# Designing an antibody against a fibronectin type-III domain

A histidine on a loop is the landmark of this site, with acidic antibody side chains gathered around it and a hydrophobic strand alongside. It belongs to a fibronectin type-III domain-containing protein from cartilaginous fishes (Chondrichthyes). All structures and outcomes here come from computer prediction, with nothing measured in an assay.

Target sequence: HCYLTRLLFLHPEPPDTPTNVQLSVTSSTSLTVTFEEPLCVNSAIVTRYKVEWSCHKDFTPLCGVIIMHNLSTLNCPITGLLTGKEYYIRVSAANMKGWGAPQASTPPFAAPSSE

Starting antibody Fv: VH: EVKLHQSGAELVNPGASVKISCKAPGYGFADDNMEWVKQRPGHGLEWIGEIYPEKGLTNYNEKFKDKATFTADTSSNTAYMQLSSLTSDDSAVYYCAKEEFRYWGQGTTVTVSS VL: DIELTQSPSSMYASLGERVTITCKASQDIENYLNWFQQKPGKSPKTLIYHTDKLGDGVPSRFSGSGSGQDYSLIISSLEFEDMGIYYCLQYFSREKTFGGGTKLELK

Folding the sequences together gives this model.
């Protein structure tokens, strides 16, 4: 359905959400999110990803953001976090038309820990 | 080509403040980080920190958290760094950079008089 | 903080020589490392991003390699225009750090 609709209109839009957004604990002060490209890039190549994190499930306010320009490895370490603190993470993709909708991680939050 | 244009050289007194501007082209300013870098003669490059202009979200090198303050004006595509309580150690060339340091400003020389 | 140690701090090399500059991180930085060149009186210029990706307009004689804590910048055949100072930068951590620089001069 997505590809058929896109062929009929042939103009760029922001990308769909990234896929397979996985969150893991990587140290007592760090988390790592990994993800895959959107299923539909909407007639323009993806140029960037944005990784946002927050202590709040509605992401208001944000605690931080990383803009990724390297697209060869879709892996984002998030360092300098408080041990035991729960963080929500989401990832968005952008093309020449701007940022698409974010995809929340699975699990939806994690807390850095040594174990 | 992306060109970042910084404000001109500053000669300032000890204890004063200075505000350096960095103007970006009209695309992509708000939704990507602006980086700030210090270079003293013979000391190489030091990362001062960054600002994400859309949200005003800042991230400072701990060494500079009490020295530098970042702001941004998305309507003019201009980022600012204010340096406070200037001493001779603050005499340096200061650069802005964007897109993971792929594009750099021309540098702003700050000289703190004795 | 993640510290980067560049080696050598300065060197002399001849035209056509293969030059290797190293950058050692105090911990695994998972290839989050860039290389820059700075010529006298100029702003730094990106040569290599993310360990081994060639920057736009950068001659193919430049290459990068490495993993974990150990990274290298290689100039396969030195040219006169390659003189200057070379810096590495890690961006694995949110607090980014530069190496101390390597000054490259013609013998």
């Amino acid at each position: 359905h997505c590809y058929l609709t896109r062929l009929l209109f042939l103009h760029p839009e922001p990308p769909d959400t990234p896929t397979n957004v996985q969150l893991s604990v990587t140290s007592s002060t760090s988390l790592t999110v990994t993800f895959e490209e959107p299923l539909c890039v909407n007639s323009a190549i993806v140029t960037r990803y944005k990784v946002e994190w927050s202590c709040h499930k509605d992401f208001t306010p944000l605690c931080g953001v990383i803009i990724m320009h390297n697209l060869s490895t879709l892996n984002c370490p998030i360092t300098g976090l408080l041990t035991g603190k729960e963080y929500y993470i989401r990832v968005s993709a952008a093309n020449m038309k701007g940022w698409g909708a974010p995809q929340a991680s699975t699990p939806p939050f994690a807390a850095p820990s040594s174990e | 080509e992306v060109k970042l244009h910084q404000s001109g050289a500053e000669l300032v007194n000890p204890g004063a403040s200075v505000k350096i501007s960095c103007k970006a082209p009209g695309y992509g300013f708000a939704d990507d980080n602006m980086e700030w870098v210090k270079q003293r003669p013979g000391h190489g490059l030091e990362w001062i920190g960054e600002i994400y202009p859309e949200k005003g979200l800042t991230n400072y090198n701990e060494k500079f958290k009490d020295k530098a303050t970042f702001t941004a004006d998305t309507s003019s595509n201009t980022a600012y760094m204010q340096l406070s309580s200037l001493t001779s150690d603050d005499s340096a060339v200061y650069y802005c950079a964007k897109e993971e340091f792929r594009y750099w400003g021309q540098g702003t020389t700050v000289t703190v008089s004795s | 903080d993640i510290e980067l140690t560049q080696s050598p701090s300065s060197m002399y090399a001849s035209l056509g020589e293969r030059v290797t500059i190293t950058c050692k991180a105090s911990q695994d930085i998972e290839n989050y490392l860039n290389w820059f060149q700075q010529k006298p009186g100029k702003s730094p210029k990106t040569l290599i991003y993310h360990t081994d990706k060639l920057g736009d307009g950068v001659p193919s004689r430049f290459s990068g390699s490495g993993s974990g804590q150990d990274y290298s910048l290689i100039i396969s055949s030195l040219e006169f225009e390659d003189m200057g100072i070379y810096y590495c930068l890690q961006y694995f951590s949110r607090e980014k750090t530069f190496g101390g620089g390597t000054k490259l001069e013609l013998k």

Numbering is sequential along each chain. Heavy-chain D32, E99 and E100 meet that histidine, target H69. Heavy-chain CDR-H2 covers the target from L62 to I67, while the light chain reaches target N70, N75, P77, T79 and W53. Each variant is made from the best design so far and compared with it.

## CDR-H2 and the target's hydrophobic strand

How do heavy-chain L57F and light-chain Y49L change binding? They sharply erode predicted binding. Heavy-chain L57 rests against target G64 and V65, while light-chain Y49, in the framework, has no lasting contact. The variant cannot be placed reliably on the target. A rigid ring may fit poorly against the strand, though either replacement could be responsible.

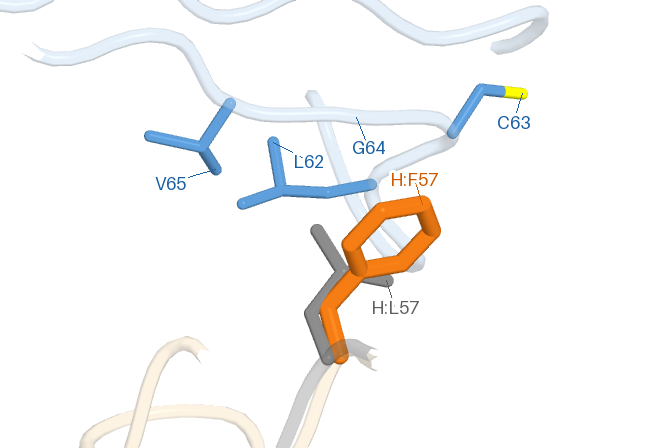
Heavy-chain L57F beside target L62, G64 and V65, with the old side chain gray, the new one orange and target residues blue. Throughout, dashed lines are the polar contacts of just the one model drawn; the description keeps to bonds found in a majority of the models.

Would ordering heavy-chain Y52L with light-chain G55A give a better binder? Yes, the prediction is a better binder, and both replacements are kept. The tyrosine lies against target V65 and I67, and the leucine against V65 alone. Light-chain position 55 stays clear of the target.

Elsewhere, target R48 gains a salt bridge from heavy-chain D32 and a hydrogen bond from the heavy-chain D31 backbone, and light-chain H50 bonds to target T73. The smaller side chain may let neighboring loops settle closer, but the two replacements cannot be credited separately.

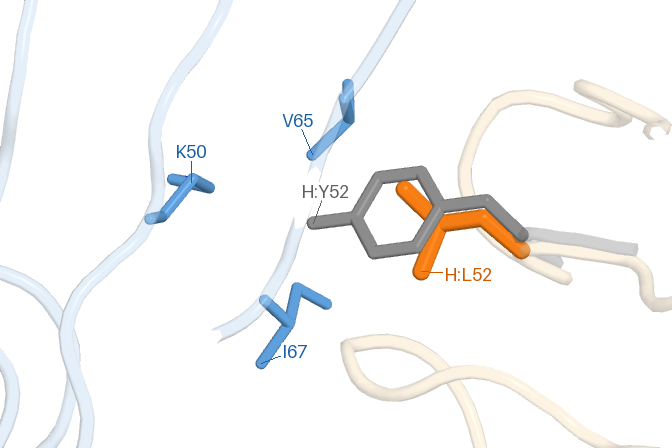
Heavy-chain Y52L beside target V65 and I67.

## The light chain around target P77 and T79

Does the variant with light-chain Y32L and F92G bind more tightly than the best design so far? No, predicted binding is far weaker. Light-chain Y32 hydrogen-bonds to target N75 and leans on P77, while light-chain F92 covers target P77 and T79. Without them, no dependable complex emerges. Aromatic rings stack well against proline, and this variant removes both.

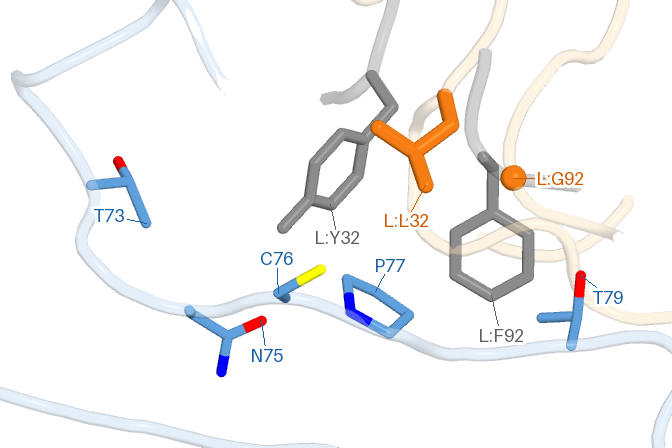
Light-chain Y32L and F92G near target N75, P77 and T79.

Is binding up, down or flat after light-chain Y32N and R94L? Far down, in the prediction. The short asparagine keeps none of the tyrosine's contacts. Light-chain R94 lies against target W53 and T79 and bonds to T79 through its backbone. Leucine keeps W53 and finds target I66, but lets go of T79. Heavy-chain D31 also stops resting on target W99.

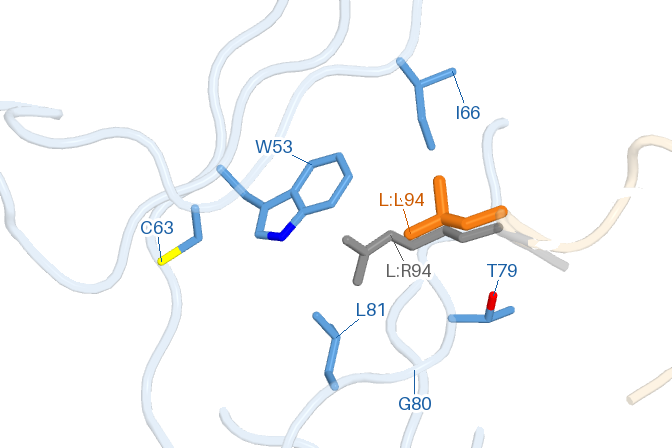
Light-chain R94L among target W53, I66 and T79.

## The heavy-chain loops from target V65 to H69

Are heavy-chain L52R and L57V together beneficial, detrimental or neutral? Strongly detrimental, as modelled. Both leucines touch target V65, and heavy-chain L57 also covers G64. The variant finds no convincing position. Arginine brings charge to a hydrophobic surface and valine shortens the reach, so either could disrupt the fit.

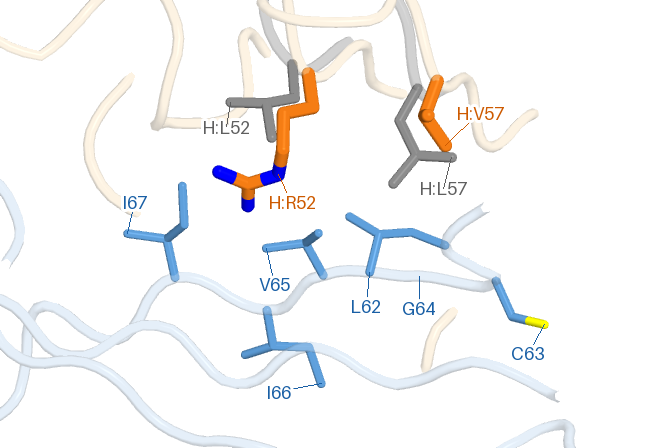
Heavy-chain L52R and L57V, laid onto the earlier design's pose, near target G64, V65 and I67.

How does the variant with heavy-chain D31R and E100Y compare in affinity? It is predicted to fall far short. The aspartate forms a salt bridge with target R48 and a hydrogen bond with W99, while the glutamate lies against target H69. The variant's placement is uncertain. Arginine facing R48 would plausibly turn attraction into repulsion, and tyrosine may crowd H69.

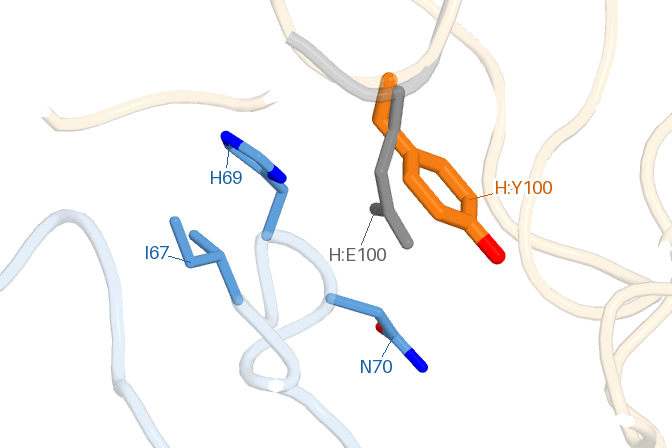
Heavy-chain E100Y, laid onto the earlier design's pose, near target I67, H69 and N70.

What do heavy-chain L52H and F101I do to binding? They greatly reduce predicted binding. The leucine touches target V65, whereas the phenylalanine, in CDR-H3, has no stable target contact. No reliable complex is found. Polar histidine may be a poor partner for valine, though this pair alone cannot show that.

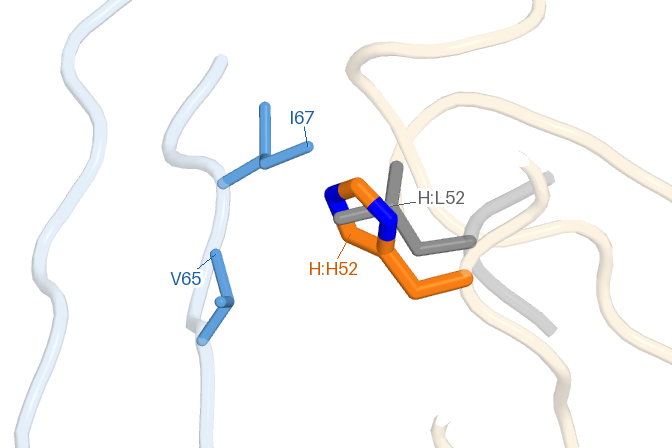
Heavy-chain L52H, laid onto the earlier design's pose, beside target V65 and I67.

## Around target N70 and I67

Would light-chain H50I be a better binder to order? No, it is expected to be worse. This CDR-L2 histidine hydrogen-bonds to target N70 and T73. Isoleucine still touches N70, but its side chain cannot make those bonds. As the only replacement, it suggests that this polar loop needs a polar partner.

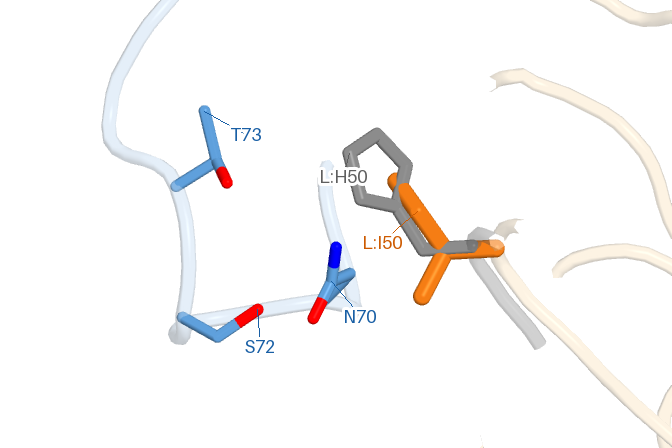
Light-chain H50I near target N70, S72 and T73.

Does the heavy-chain N33R variant bind more tightly? No, computed binding is much weaker. The CDR-H1 asparagine only grazes target I67, yet with arginine the antibody has no well-defined position. A long, charged side chain probably fits badly against this hydrophobic strand.

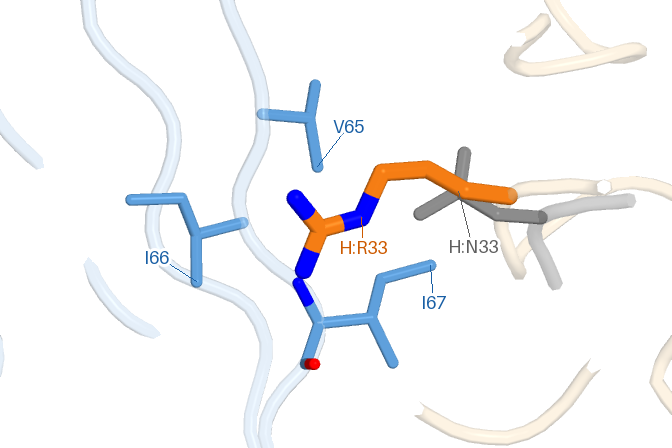
Heavy-chain N33R, laid onto the earlier design's pose, near target V65, I66 and I67.

Up, down or flat after heavy-chain F101I and light-chain Y49R? Predicted binding is up, and both replacements carry forward. Neither position holds a target contact before or after, and light-chain H50 even loses its hydrogen bond to target T73. The contacts do not explain the gain. Since F101I is tolerated here, L52H looks the likelier cause of the earlier loss with that pair.

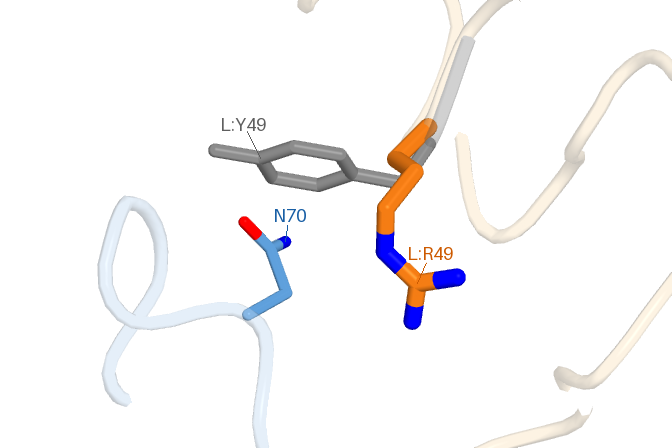
Light-chain Y49R near target N70.

## Across both chains, from target W53 to T79

Which label fits light-chain Y32Q with R94I: beneficial, detrimental or neutral? Strongly detrimental, by prediction. Glutamine only brushes target N75 and P77, losing the tyrosine's hydrogen bonds. Isoleucine retains target W53 and the backbone bond to T79 and adds I66, but no longer lies against T79. Heavy-chain E100 also loses a hydrogen bond to the target H69 backbone. Polarity alone seems unable to replace the tyrosine's ring and reach.

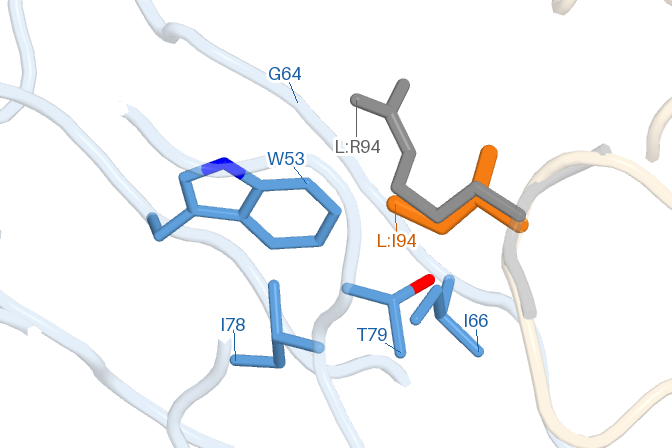
Light-chain R94I among target W53, I66 and T79.

How does heavy-chain L57I with E100Y compare with the best design so far? Its predicted affinity falls well short. The leucine covers target G64 and V65, the glutamate bonds to the target H69 backbone, and the variant cannot be docked with confidence. Both variants containing E100Y lose heavily, but so do all that alter heavy-chain L57, leaving the cause open.

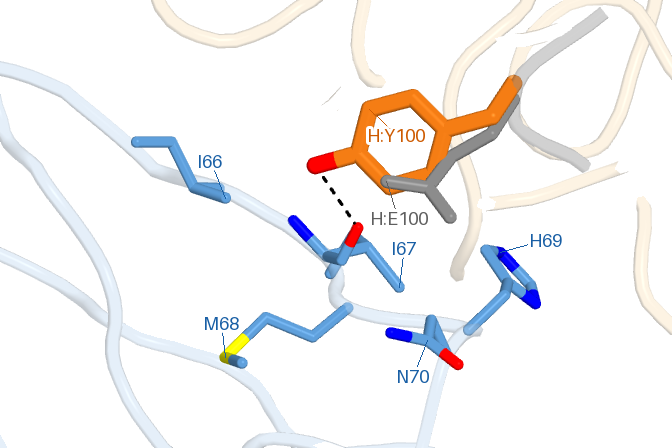
Heavy-chain E100Y near target M68, H69 and N70.

How do heavy-chain E100N and light-chain Y32G affect binding? They weaken it in the model. The shorter asparagine hardly reaches target H69 and loses the bond to its backbone, while glycine gives up target N75 and P77. Light-chain F92 slips off target T79, and a new bond from light-chain R94 to the T79 backbone does not compensate. The loss is milder than when light-chain Y32 and R94 change together, hinting that the arginine matters too.

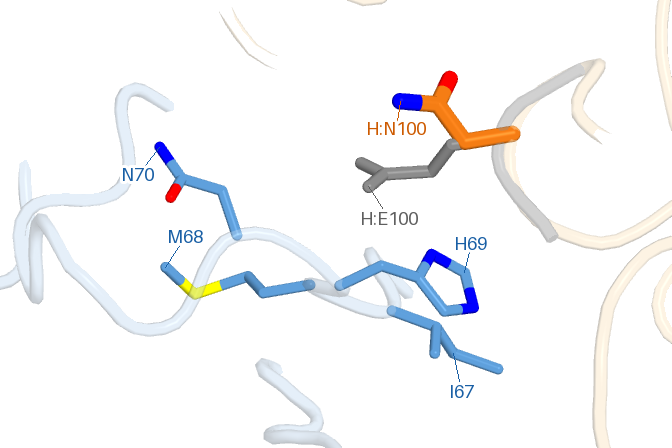
Heavy-chain E100N near target M68, H69 and N70.

Would ordering heavy-chain N33F with light-chain F92I give a better binder? No, a worse one is predicted. The new phenylalanine lies against target V65 and I67, while the isoleucine keeps target P77 but loses T79. Heavy-chain E100 and light-chain S93 gain hydrogen bonds to target H69 and T79, respectively. However, light-chain R94 leaves T79 and heavy-chain L57 leaves target G64. Either the added bulk or the missing ring may shift the fit.

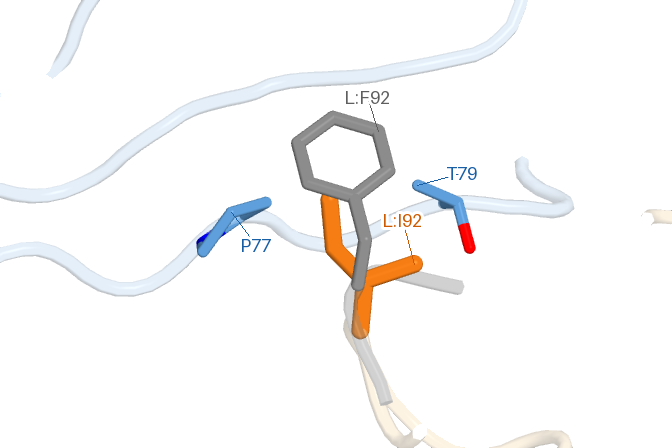
Light-chain F92I beside target P77 and T79.

## CDR-H1 and its neighbors

Do heavy-chain D32L and light-chain H50T make binding tighter? No, modelled binding is far weaker. The aspartate pairs with target R48, touches I67 and hydrogen-bonds to H69, while the light-chain histidine bonds to target N70. The variant has no trustworthy placement. Leucine cannot make the aspartate's polar links, and threonine may be too short to reach N70.

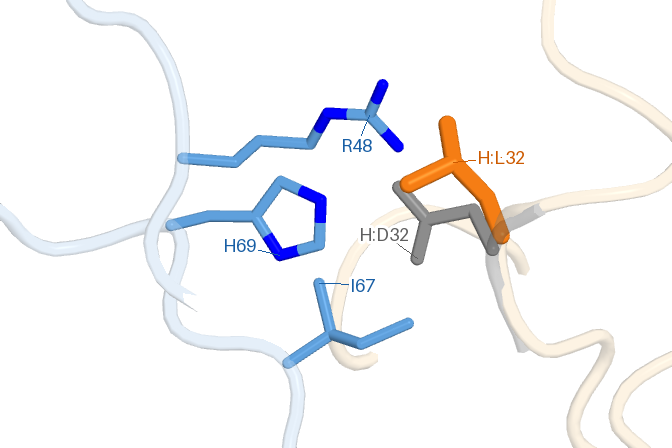
Heavy-chain D32L, laid onto the earlier design's pose, among target R48, I67 and H69.

Does binding go up, go down or stay flat after heavy-chain N33L? Up, as predicted, and the replacement is kept. Leucine sits firmly against target I67, which asparagine only skims. Heavy-chain E100 gains contact with target M68, although light-chain F92 loses target T79. This single replacement suggests that a medium-sized hydrophobic side chain suits the strand, without arginine's charge or phenylalanine's bulk.

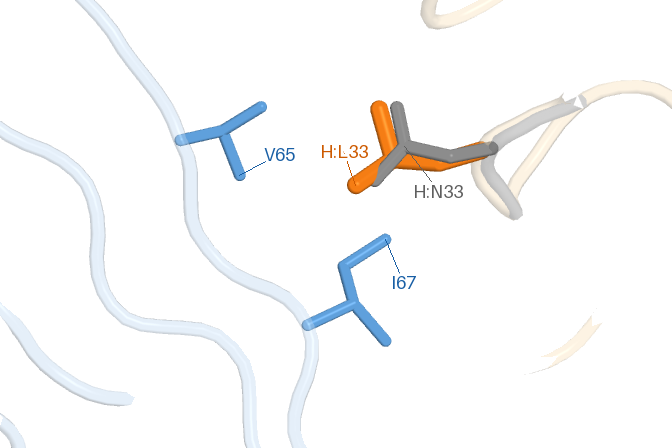
Heavy-chain N33L beside target V65 and I67.

## What the target wants from a binder

The best design overall carries heavy-chain N33L, Y52L and F101I with light-chain Y49R and G55A. Its interface is modelled with confidence, and it is predicted to bind far better than the starting antibody.

Final sequence: VH: EVKLHQSGAELVNPGASVKISCKAPGYGFADDLMEWVKQRPGHGLEWIGEILPEKGLTNYNEKFKDKATFTADTSSNTAYMQLSSLTSDDSAVYYCAKEEIRYWGQGTTVTVSS VL: DIELTQSPSSMYASLGERVTITCKASQDIENYLNWFQQKPGKSPKTLIRHTDKLADGVPSRFSGSGSGQDYSLIISSLEFEDMGIYYCLQYFSREKTFGGGTKLELK

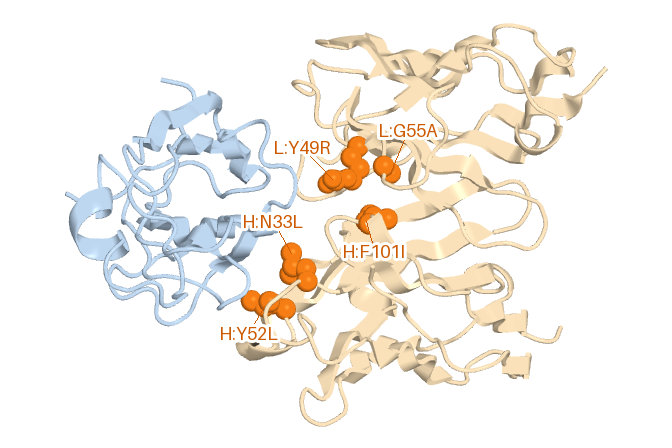
The final complex, with the target pale blue, the antibody pale orange and side chains that differ from the start as orange spheres.

The predictions favor leucines at heavy-chain 33, 52 and 57, along the target's L62 to I67 stretch. They favor acidic side chains nearby: heavy-chain D31 at target R48 and W99, D32 between R48 and H69, and E99 and E100 against H69.

On the light chain, they favor aromatic Y32 and F92 over target P77, with the tyrosine also bonding to N75. They also favor hydrogen-bonding H50 at target N70, and the long side chain of R94 across target W53 and T79.

They disfavor positive charge against the hydrophobic strand or target R48, loss of the light-chain rings, and purely hydrophobic substitutes for hydrogen-bonding side chains. Only heavy-chain 33 and light-chain 50 are tested alone, so the other preferences are inferred from paired replacements and modelled contacts.